The target is the putative glutamine amidotransferase YafJ from Cyanobacteriota.

Target sequence: MCELLGLNANTPTDMGFSFRGLSRRGGGTGEHADGWGLASFTPDDQGLTLLREEAPAAFSALADQLAERSPRALVSIAHIRKATRGEVALENCHPFSRRWRGQTWVFAHNGDLRGEIPLGHRYRPFGSTDSEAAFCWILEQLEQAGADPLDPGAIFDQLHGLAAHLAERGTFNALVSNGQWLFATATSRLHWLTRRAPFRRATLADSSWQVDFSALTTATDVVTILSTEPLTSDEQWHSFQAGESLLLCAGEVQRRGRHGVRPGVAPACAAEVHPGCPPLG

Starting minibinder sequence: LIVKYLGNIIILFWNERQDGKERRVSLEFTFNRREPTDARIEMLEIFLEVYREDRREYERERRR

Computed backbone of the complex, before any changes:
Amino acid sequence: MCELLGLNANTPTDMGFSFRGLSRRGGGTGEHADGWGLASFTPDDQGLTLLREEAPAAFSALADQLAERSPRALVSIAHIRKATRGEVALENCHPFSRRWRGQTWVFAHNGDLRGEIPLGHRYRPFGSTDSEAAFCWILEQLEQAGADPLDPGAIFDQLHGLAAHLAERGTFNALVSNGQWLFATATSRLHWLTRRAPFRRATLADSSWQVDFSALTTATDVVTILSTEPLTSDEQWHSFQAGESLLLCAGEVQRRGRHGVRPGVAPACAAEVHPGCPPLG
Amino acid sequence: LIVKYLGNIIILFWNERQDGKERRVSLEFTFNRREPTDARIEMLEIFLEVYREDRREYERERRR
């Protein structure tokens, strides 16, 4: 089982506290980890910083440094791998990144997808994971559909629909971003919360490490955190419903949907896109 | 330490030693402007500090 971490904020925010919680699960309080990665988008030019390592996160000097002094970002995505020895490779570490329509997109996934994912010629995996194949397939579908990367509402609808198709193959808990928004979807295990004023103290679930966010924030700061399992023991986390997707922008949930309903389950609800979600250049 | 330059992408990577095992680690920047940012500089500094410490540990082990 892998672990996901996502952060979206309305002001450049470091993810040191959240990353400290996640990294402990990569071989410390969780199963042996076979690598990890962190993607952070530069706030001023939407460039990507992508760090990946084959070593267990819980015992990584690099991960320790990031827990202390991570760079600030509006969007960050992290992932820890739980794999056997034969599956450890740098090219199989999440997040994956690709260029699409002048943007850098990142993708991280937790789950297993059955069957062969049909691949086109524009986007092909460098590694061997079903996750990377799914990301390549998503981008191929968006390109074939003529998707508009400057319309986050339409992108949400398209990603939500593609997630429904991939969910037919198995477990698809995933994070996608271009640095301006953060798309999240789950078939099983993913949780989220939004922190806003009044800010409080928070305690990591896997340790006694605490931070007092009231000392680190302003009255207008908003941050949403996503994780496979709740990171803190003293905060209220929302669980994703099966087939639910969220679009985050400026630290808040801007859009929601749910797919794949069976008889007796409510259909996915349309959500409004907040007008303040910035266009991507 | 190896550095690759691929258009607007810079990749740094090296083989680290951890618990007697060799593992690969990489830092990749994708940028839309040529000027460095504080965030990129900070990440590079962290990456290089870890690299230099791993080199010192390798050198101590080799002297044995």

Nothing here was measured; all structures and effects on binding are computed predictions.

The first trial introduced E16Y/R23Y, and this variant won on predicted affinity against the starting design. Glu16, in the binder's second strand, had pressed against the target's Glu53, holding like charges close together. Tyr16 replaced that arrangement with a hydrogen bond to Glu53. In the binder's third strand, Arg23 had rested against the target's Glu54 and Ala55, and Tyr23 extended this contact to Pro56. Relief of charge repulsion and the fit of an aromatic ring against proline were both plausible contributions, although their shares could not be separated. The double mutant became the running best.

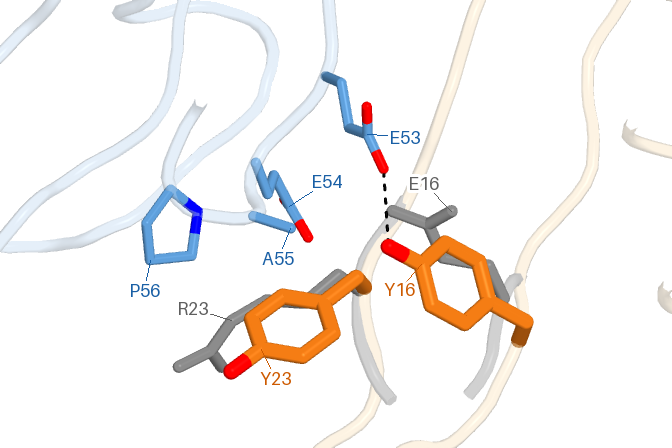
E16Y and R23Y beside the target's Glu53, Glu54, Ala55 and Pro56, with old side chains in gray, new ones in orange and target residues in blue. Here and below, any dashes link polar atoms that lie close in one sampled model; the text counts only contacts that most of the models share.

Applied to the running best, N8F/V25I was predicted to be detrimental to binding. Asn8, in a binder loop, had only grazed the target's Arg99, and Phe8 found no stable partner. In the third strand, Ile25 kept the contact that valine had made with the target's Glu53 and also reached Leu62. The contacts did not readily explain the loss, though a phenyl ring with nothing to bury itself against may have been a liability. Neither mutation was kept.

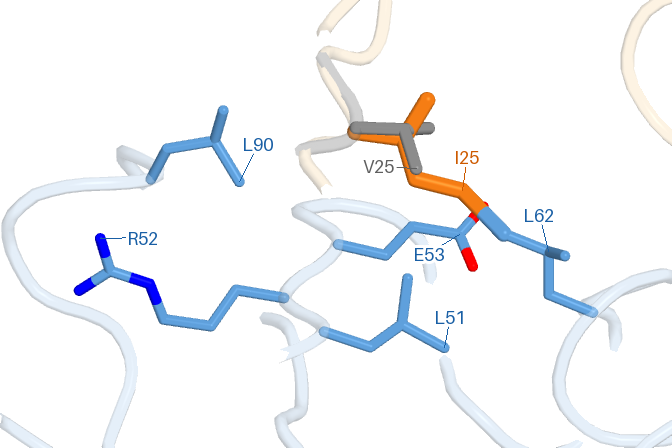
V25I among the target's Leu51, Arg52, Glu53, Leu62 and Leu90.

Relative to the running best, Y16L probably bound worse, according to the prediction. Leucine has no hydroxyl group, so the hydrogen bond to the target's Glu53 disappeared, and the side chain lay against the target's Leu62 instead. Elsewhere, the binder's Glu28 gained a hydrogen bond to the target's Ser97, and its Thr30 met the target's Leu48, without making up the difference. This single mutation suggested that tyrosine did more than remove an unfavorable charge, and that its bond to the carboxylate was worth more than a hydrophobic contact. Tyr16 stayed.

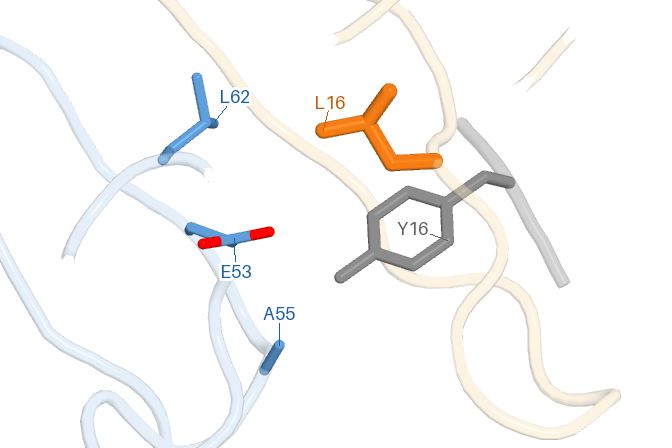
Y16L with the target's Glu53, Ala55 and Leu62.

Variant V25E/R33E was classed by the prediction as strongly affinity-lowering. Glu25 still touched the target's Glu53, but now set one negative charge beside another. In the loop after the binder's third strand, Arg33 had leaned on the target's Asp45, whereas Glu33 made no lasting contact. Both mutations brought acid toward acidic parts of the target, so repulsion was a reasonable explanation, with either site or both responsible. The variant was discarded.

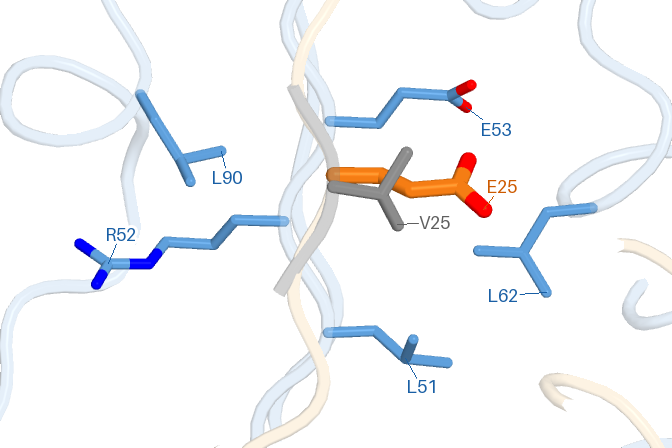
V25E near the target's Leu51, Arg52, Glu53, Leu62 and Leu90.

As a result of V25L/S26E in the next trial, predicted affinity toward the target was lost. Leu25 touched the target's Glu53 as valine had. Glu26 preserved the main-chain hydrogen bonding between Ser26 and the target's Arg52, while adding a salt bridge to that arginine and a contact with Leu90. These apparent gains left the result unexplained. Leucine generally favors a β-strand less than valine does, and exposed salt bridges often contribute little, but neither explanation was tested alone. The running best was unchanged.

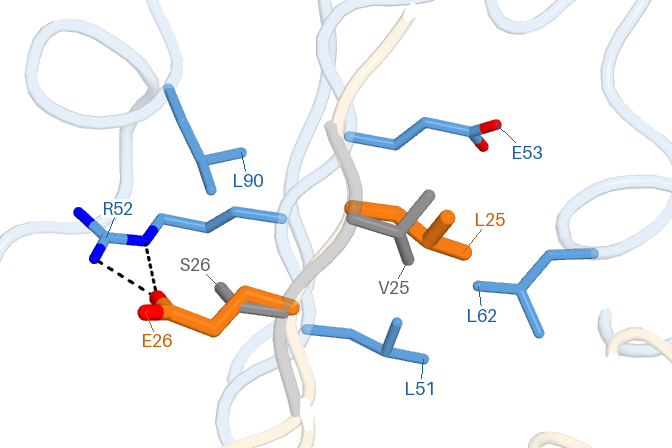
V25L and S26E alongside the target's Leu51, Arg52, Glu53, Leu62 and Leu90.

Against the running best, the R24Q/F47R variant lost on predicted affinity. Arg24, in the binder's third strand, had formed salt bridges with the target's Glu54 and Glu91. Gln24 retained the backbone hydrogen bonds to Glu54 and the contacts with Glu54 and Leu90, but could not supply the charge. In the binder's helix, Phe47 had nestled against the target's Leu51 and Leu62, whereas Arg47 had no consistent partner. The binder's Thr37, Met43 and Ile46 also lost touch with the target's Thr42, Leu66 and Gln65, respectively, although its Ser26 gained contact with the target's Leu90. Lost charge pairing and a loosened helix could each have lowered the prediction, and both mutations were dropped.

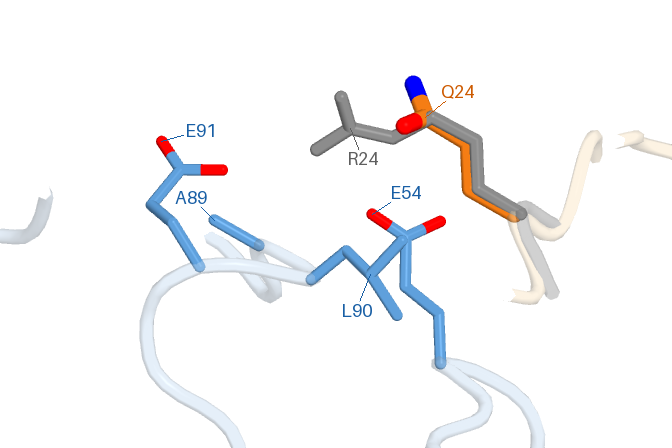
R24Q with the target's Glu54, Ala89, Leu90 and Glu91.

The R24E/R33A pair was likewise predicted to be detrimental to binding. Glu24 maintained the backbone hydrogen bonds and the contact with the target's Leu90, but exchanged arginine's salt bridges for a like-charge approach to Glu54. Ala33 no longer reached the target's Asp45. Both variants at position 24 had thus kept the backbone pairing, given up the positive charge and fared worse. This pointed to a role for the charge, although each had carried a second mutation. Both arginines were retained.

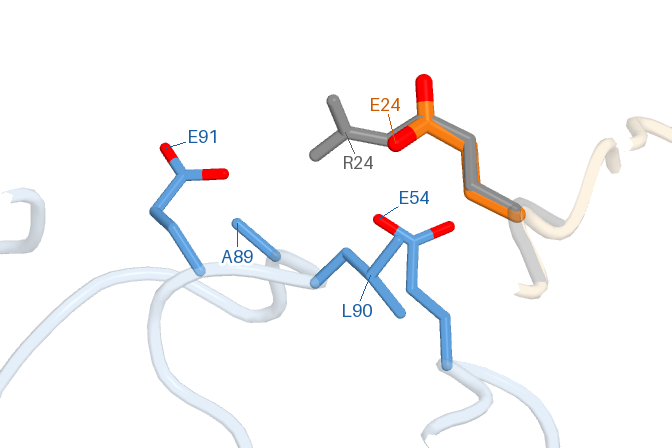
R24E facing the target's Glu54, Ala89, Leu90 and Glu91.

Relative to the running best, Y23S/R33Y was expected to bind far worse. The small Ser23 still touched the target's Glu54 and Ala55 but fell short of Pro56, and the binder's Tyr16 lost its hydrogen bond to the target's Glu53. Tyr33 remained against the target's Asp45, though without a complementary charge. The ring at position 23 may therefore have helped to seat this whole end of the interface, but a cost from removing Arg33 could not be excluded. The pair was set aside.

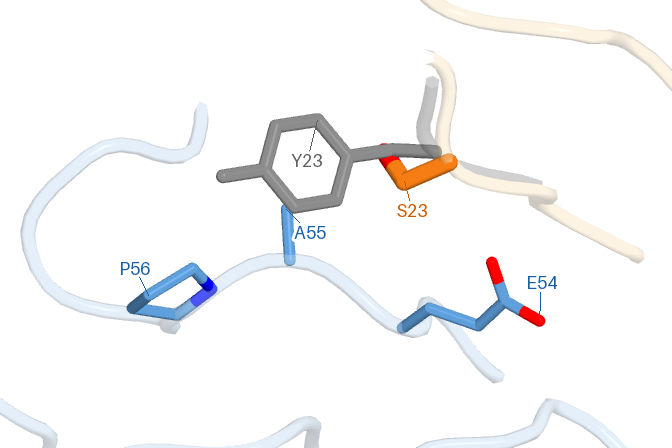
Y23S next to the target's Glu54, Ala55 and Pro56.

Variant T30V was computed to be roughly affinity-preserving. At this position in the binder's third strand, threonine and valine both formed main-chain hydrogen bonds with the target's Leu48, and valine added a nonpolar contact with the same residue. The two side chains are similar in size and both β-branched, so the backbone pairing probably mattered more than the choice of hydroxyl or methyl. Thr30 remained in the running best.

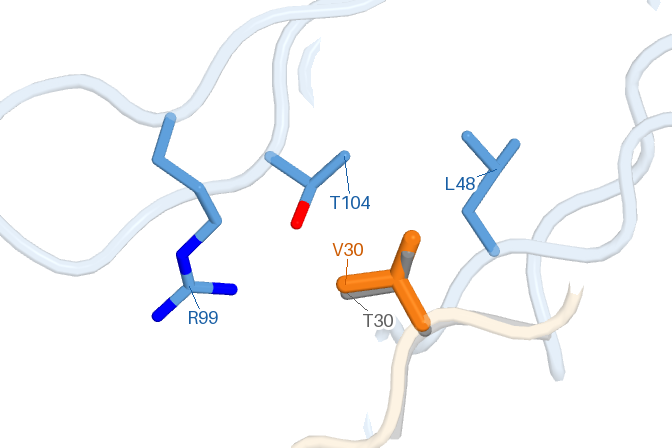
T30V with the target's Leu48, Arg99 and Thr104.

With Y23H/F47K, a great deal of predicted affinity was lost. Of the target residues that Tyr23 had covered, His23 touched only Ala55. Lys47 left the target's Leu51 and Leu62 to lie against Thr49 and hydrogen-bond with it. The binder also shifted on the target. Its Arg24 lost a backbone hydrogen bond to the target's Glu54, and its Thr37 and Met43 parted from the target's Thr42 and Thr49. New contacts appeared, from the binder's Tyr16, Gln18 and Glu28 to the target's Glu53, Phe59 backbone and Ser97, respectively, but did not compensate. As with arginine earlier, a charged residue at position 47 seemed ill suited to the leucine patch, although the smaller ring at position 23 may have shared the blame. Neither mutation was carried forward.

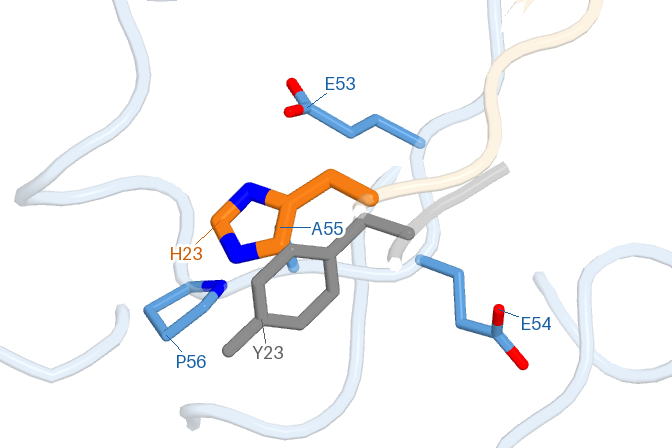
Y23H beside the target's Glu53, Glu54, Ala55 and Pro56.

Against the running best, the V25I/E28M variant about tied on predicted affinity. Ile25 again reached the target's Leu62 as well as Glu53. Met28, also in the third strand, reproduced glutamate's main-chain pairing and contact with the target's Leu50. The binder's Thr30 gained a hydrogen bond to the target's Leu48 backbone, and its Met43 and Ile46 met the target's Leu51 and Leu66, while its Glu49 lost a salt bridge to the target's Arg69. Isoleucine appeared tolerable at position 25, which cast suspicion on N8F for the earlier loss, unless Met28 was masking a cost here. The running best stood.

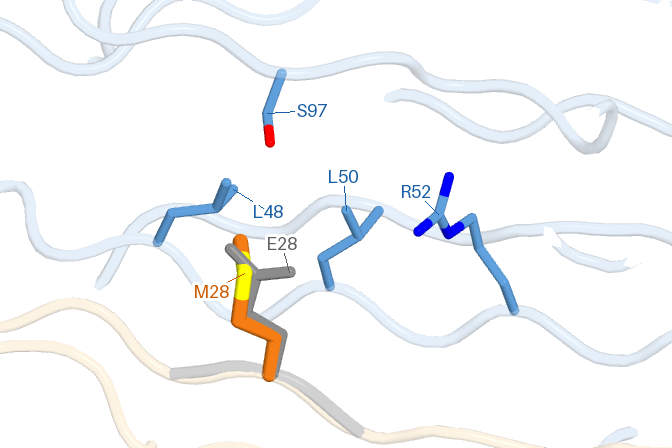
E28M with the target's Leu48, Leu50, Arg52 and Ser97.

Applied alone, R40Q was predicted to be beneficial for binding. Arg40, in the binder's helix, had formed a salt bridge with Asp45 in a target loop. Gln40 gave this up, settled against the target's Thr42 and hydrogen-bonded to the backbone of its Leu48. A shorter, neutral amide engaging a well-ordered main-chain group plausibly offered more than a flexible charge pair, which must compete with water. This variant became the running best.

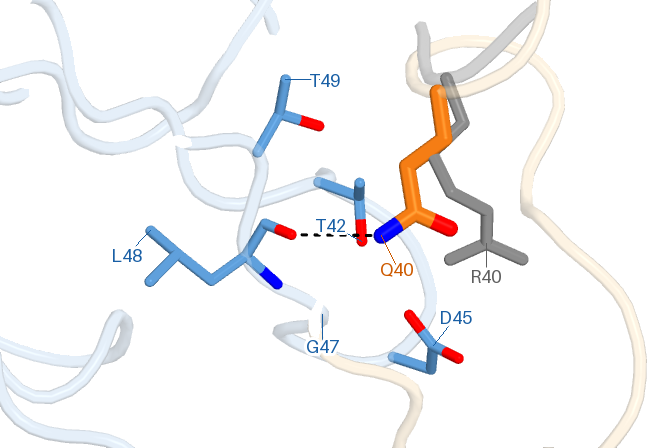
R40Q among the target's Thr42, Asp45, Gly47, Leu48 and Thr49.

Relative to that design, E28V was expected to bind about the same. Val28 kept the main-chain hydrogen bonding to the target's Leu50 but lost glutamate's additional contact with that residue, while the binder's Asn32 gained a backbone hydrogen bond to the target's Asp45. Together with the methionine variant, this suggested that position 28 contributed chiefly through its backbone. Glu28 was left in place.

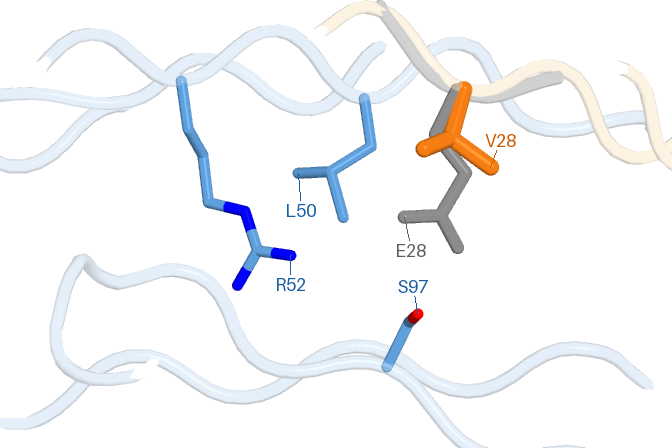
E28V near the target's Leu50, Arg52 and Ser97.

Variant V25A was predicted to be affinity-lowering. Ala25 still touched the target's Glu53. In the helix, the binder's Phe47 made contact with the target's Leu62, while the binder's Glu42 lost contact with the target's Pro71. These changes offered no clear explanation. Alanine buries less surface and favors a strand less than valine, and a preference for β-branching would fit the isoleucine, leucine and glutamate variants too. Val25 was kept.

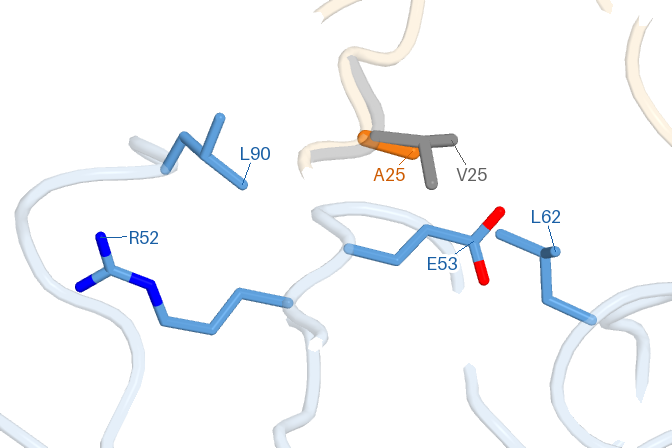
V25A with the target's Arg52, Glu53, Leu62 and Leu90.

As a result of F13E/F29L, predicted affinity toward the target was gained. Glu13, in the binder's second strand, lay against the target's Leu90 as phenylalanine had, and Leu29, in the third strand, preserved the contact with the target's Thr49. The binder's Thr30 and Gln40 gained contacts with the target's Leu48 and Thr49, respectively. A smaller side chain at position 29 may have let its neighbors settle closer, but the benefit could not be assigned to either mutation. Both were carried forward.

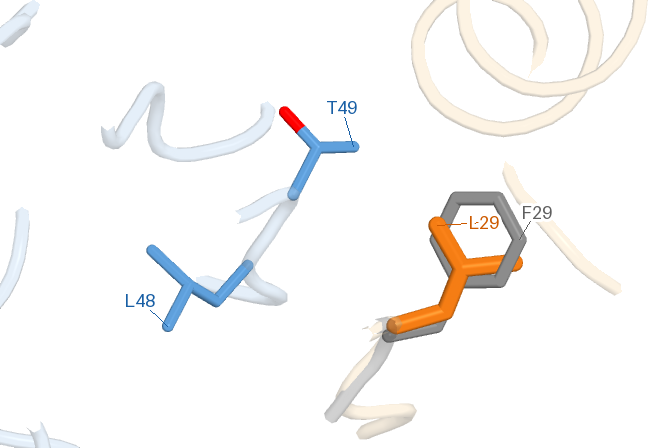
F29L beside the target's Leu48 and Thr49.

The best design overall thus carried F13E/E16Y/R23Y/F29L/R40Q. It was predicted to bind far better than the starting design, and its interface was modelled with confidence.

Final sequence: LIVKYLGNIIILEWNYRQDGKEYRVSLELTFNRREPTDAQIEMLEIFLEVYREDRREYERERRR

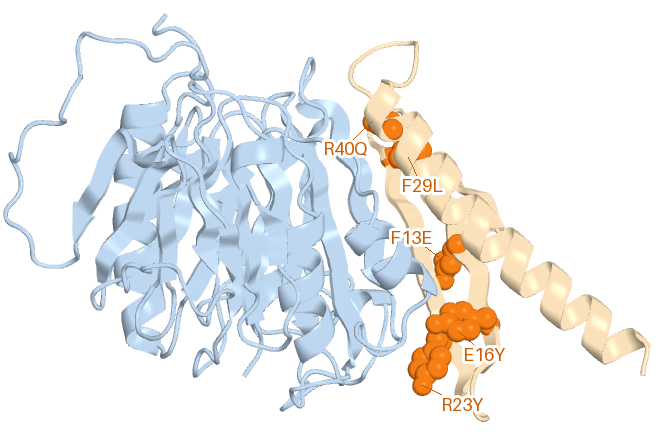
The final complex, with the target in pale blue, the binder in pale orange and the side chains that differ from the start as orange spheres.

For this target, the predictions favor a binder strand whose positions 24, 26, 28 and 30 pair through the backbone with the target's Glu54, Arg52, Leu50 and Leu48. Side chains at 28 and 30 have some freedom, whereas position 25 appears to need a β-branched hydrophobic residue. Leucine at 29 and glutamate at 13 are favored as a pair. Around the target's acidic residues, the preferred binder side chains are Tyr16 to hydrogen-bond with Glu53, Tyr23 to cover Glu54 through Pro56, Arg24 to pair with Glu54 and Glu91, and Arg33 to pair with Asp45, although the evidence at 23, 24 and 33 comes from double mutants.

In the binder's helix, the predictions favor a neutral glutamine at 40 that reaches the target's Leu48 backbone, and a hydrophobic Phe47 against the target's Leu51. The binder's Met43, Ile46 and Val50, which were never varied, complete that nonpolar face. The features to avoid are acids beside the target's Glu53, Glu54 or Asp45, charges facing its leucine patch, and small residues at binder positions 23 and 25. An added salt bridge or contact is not in itself a reason to expect tighter binding.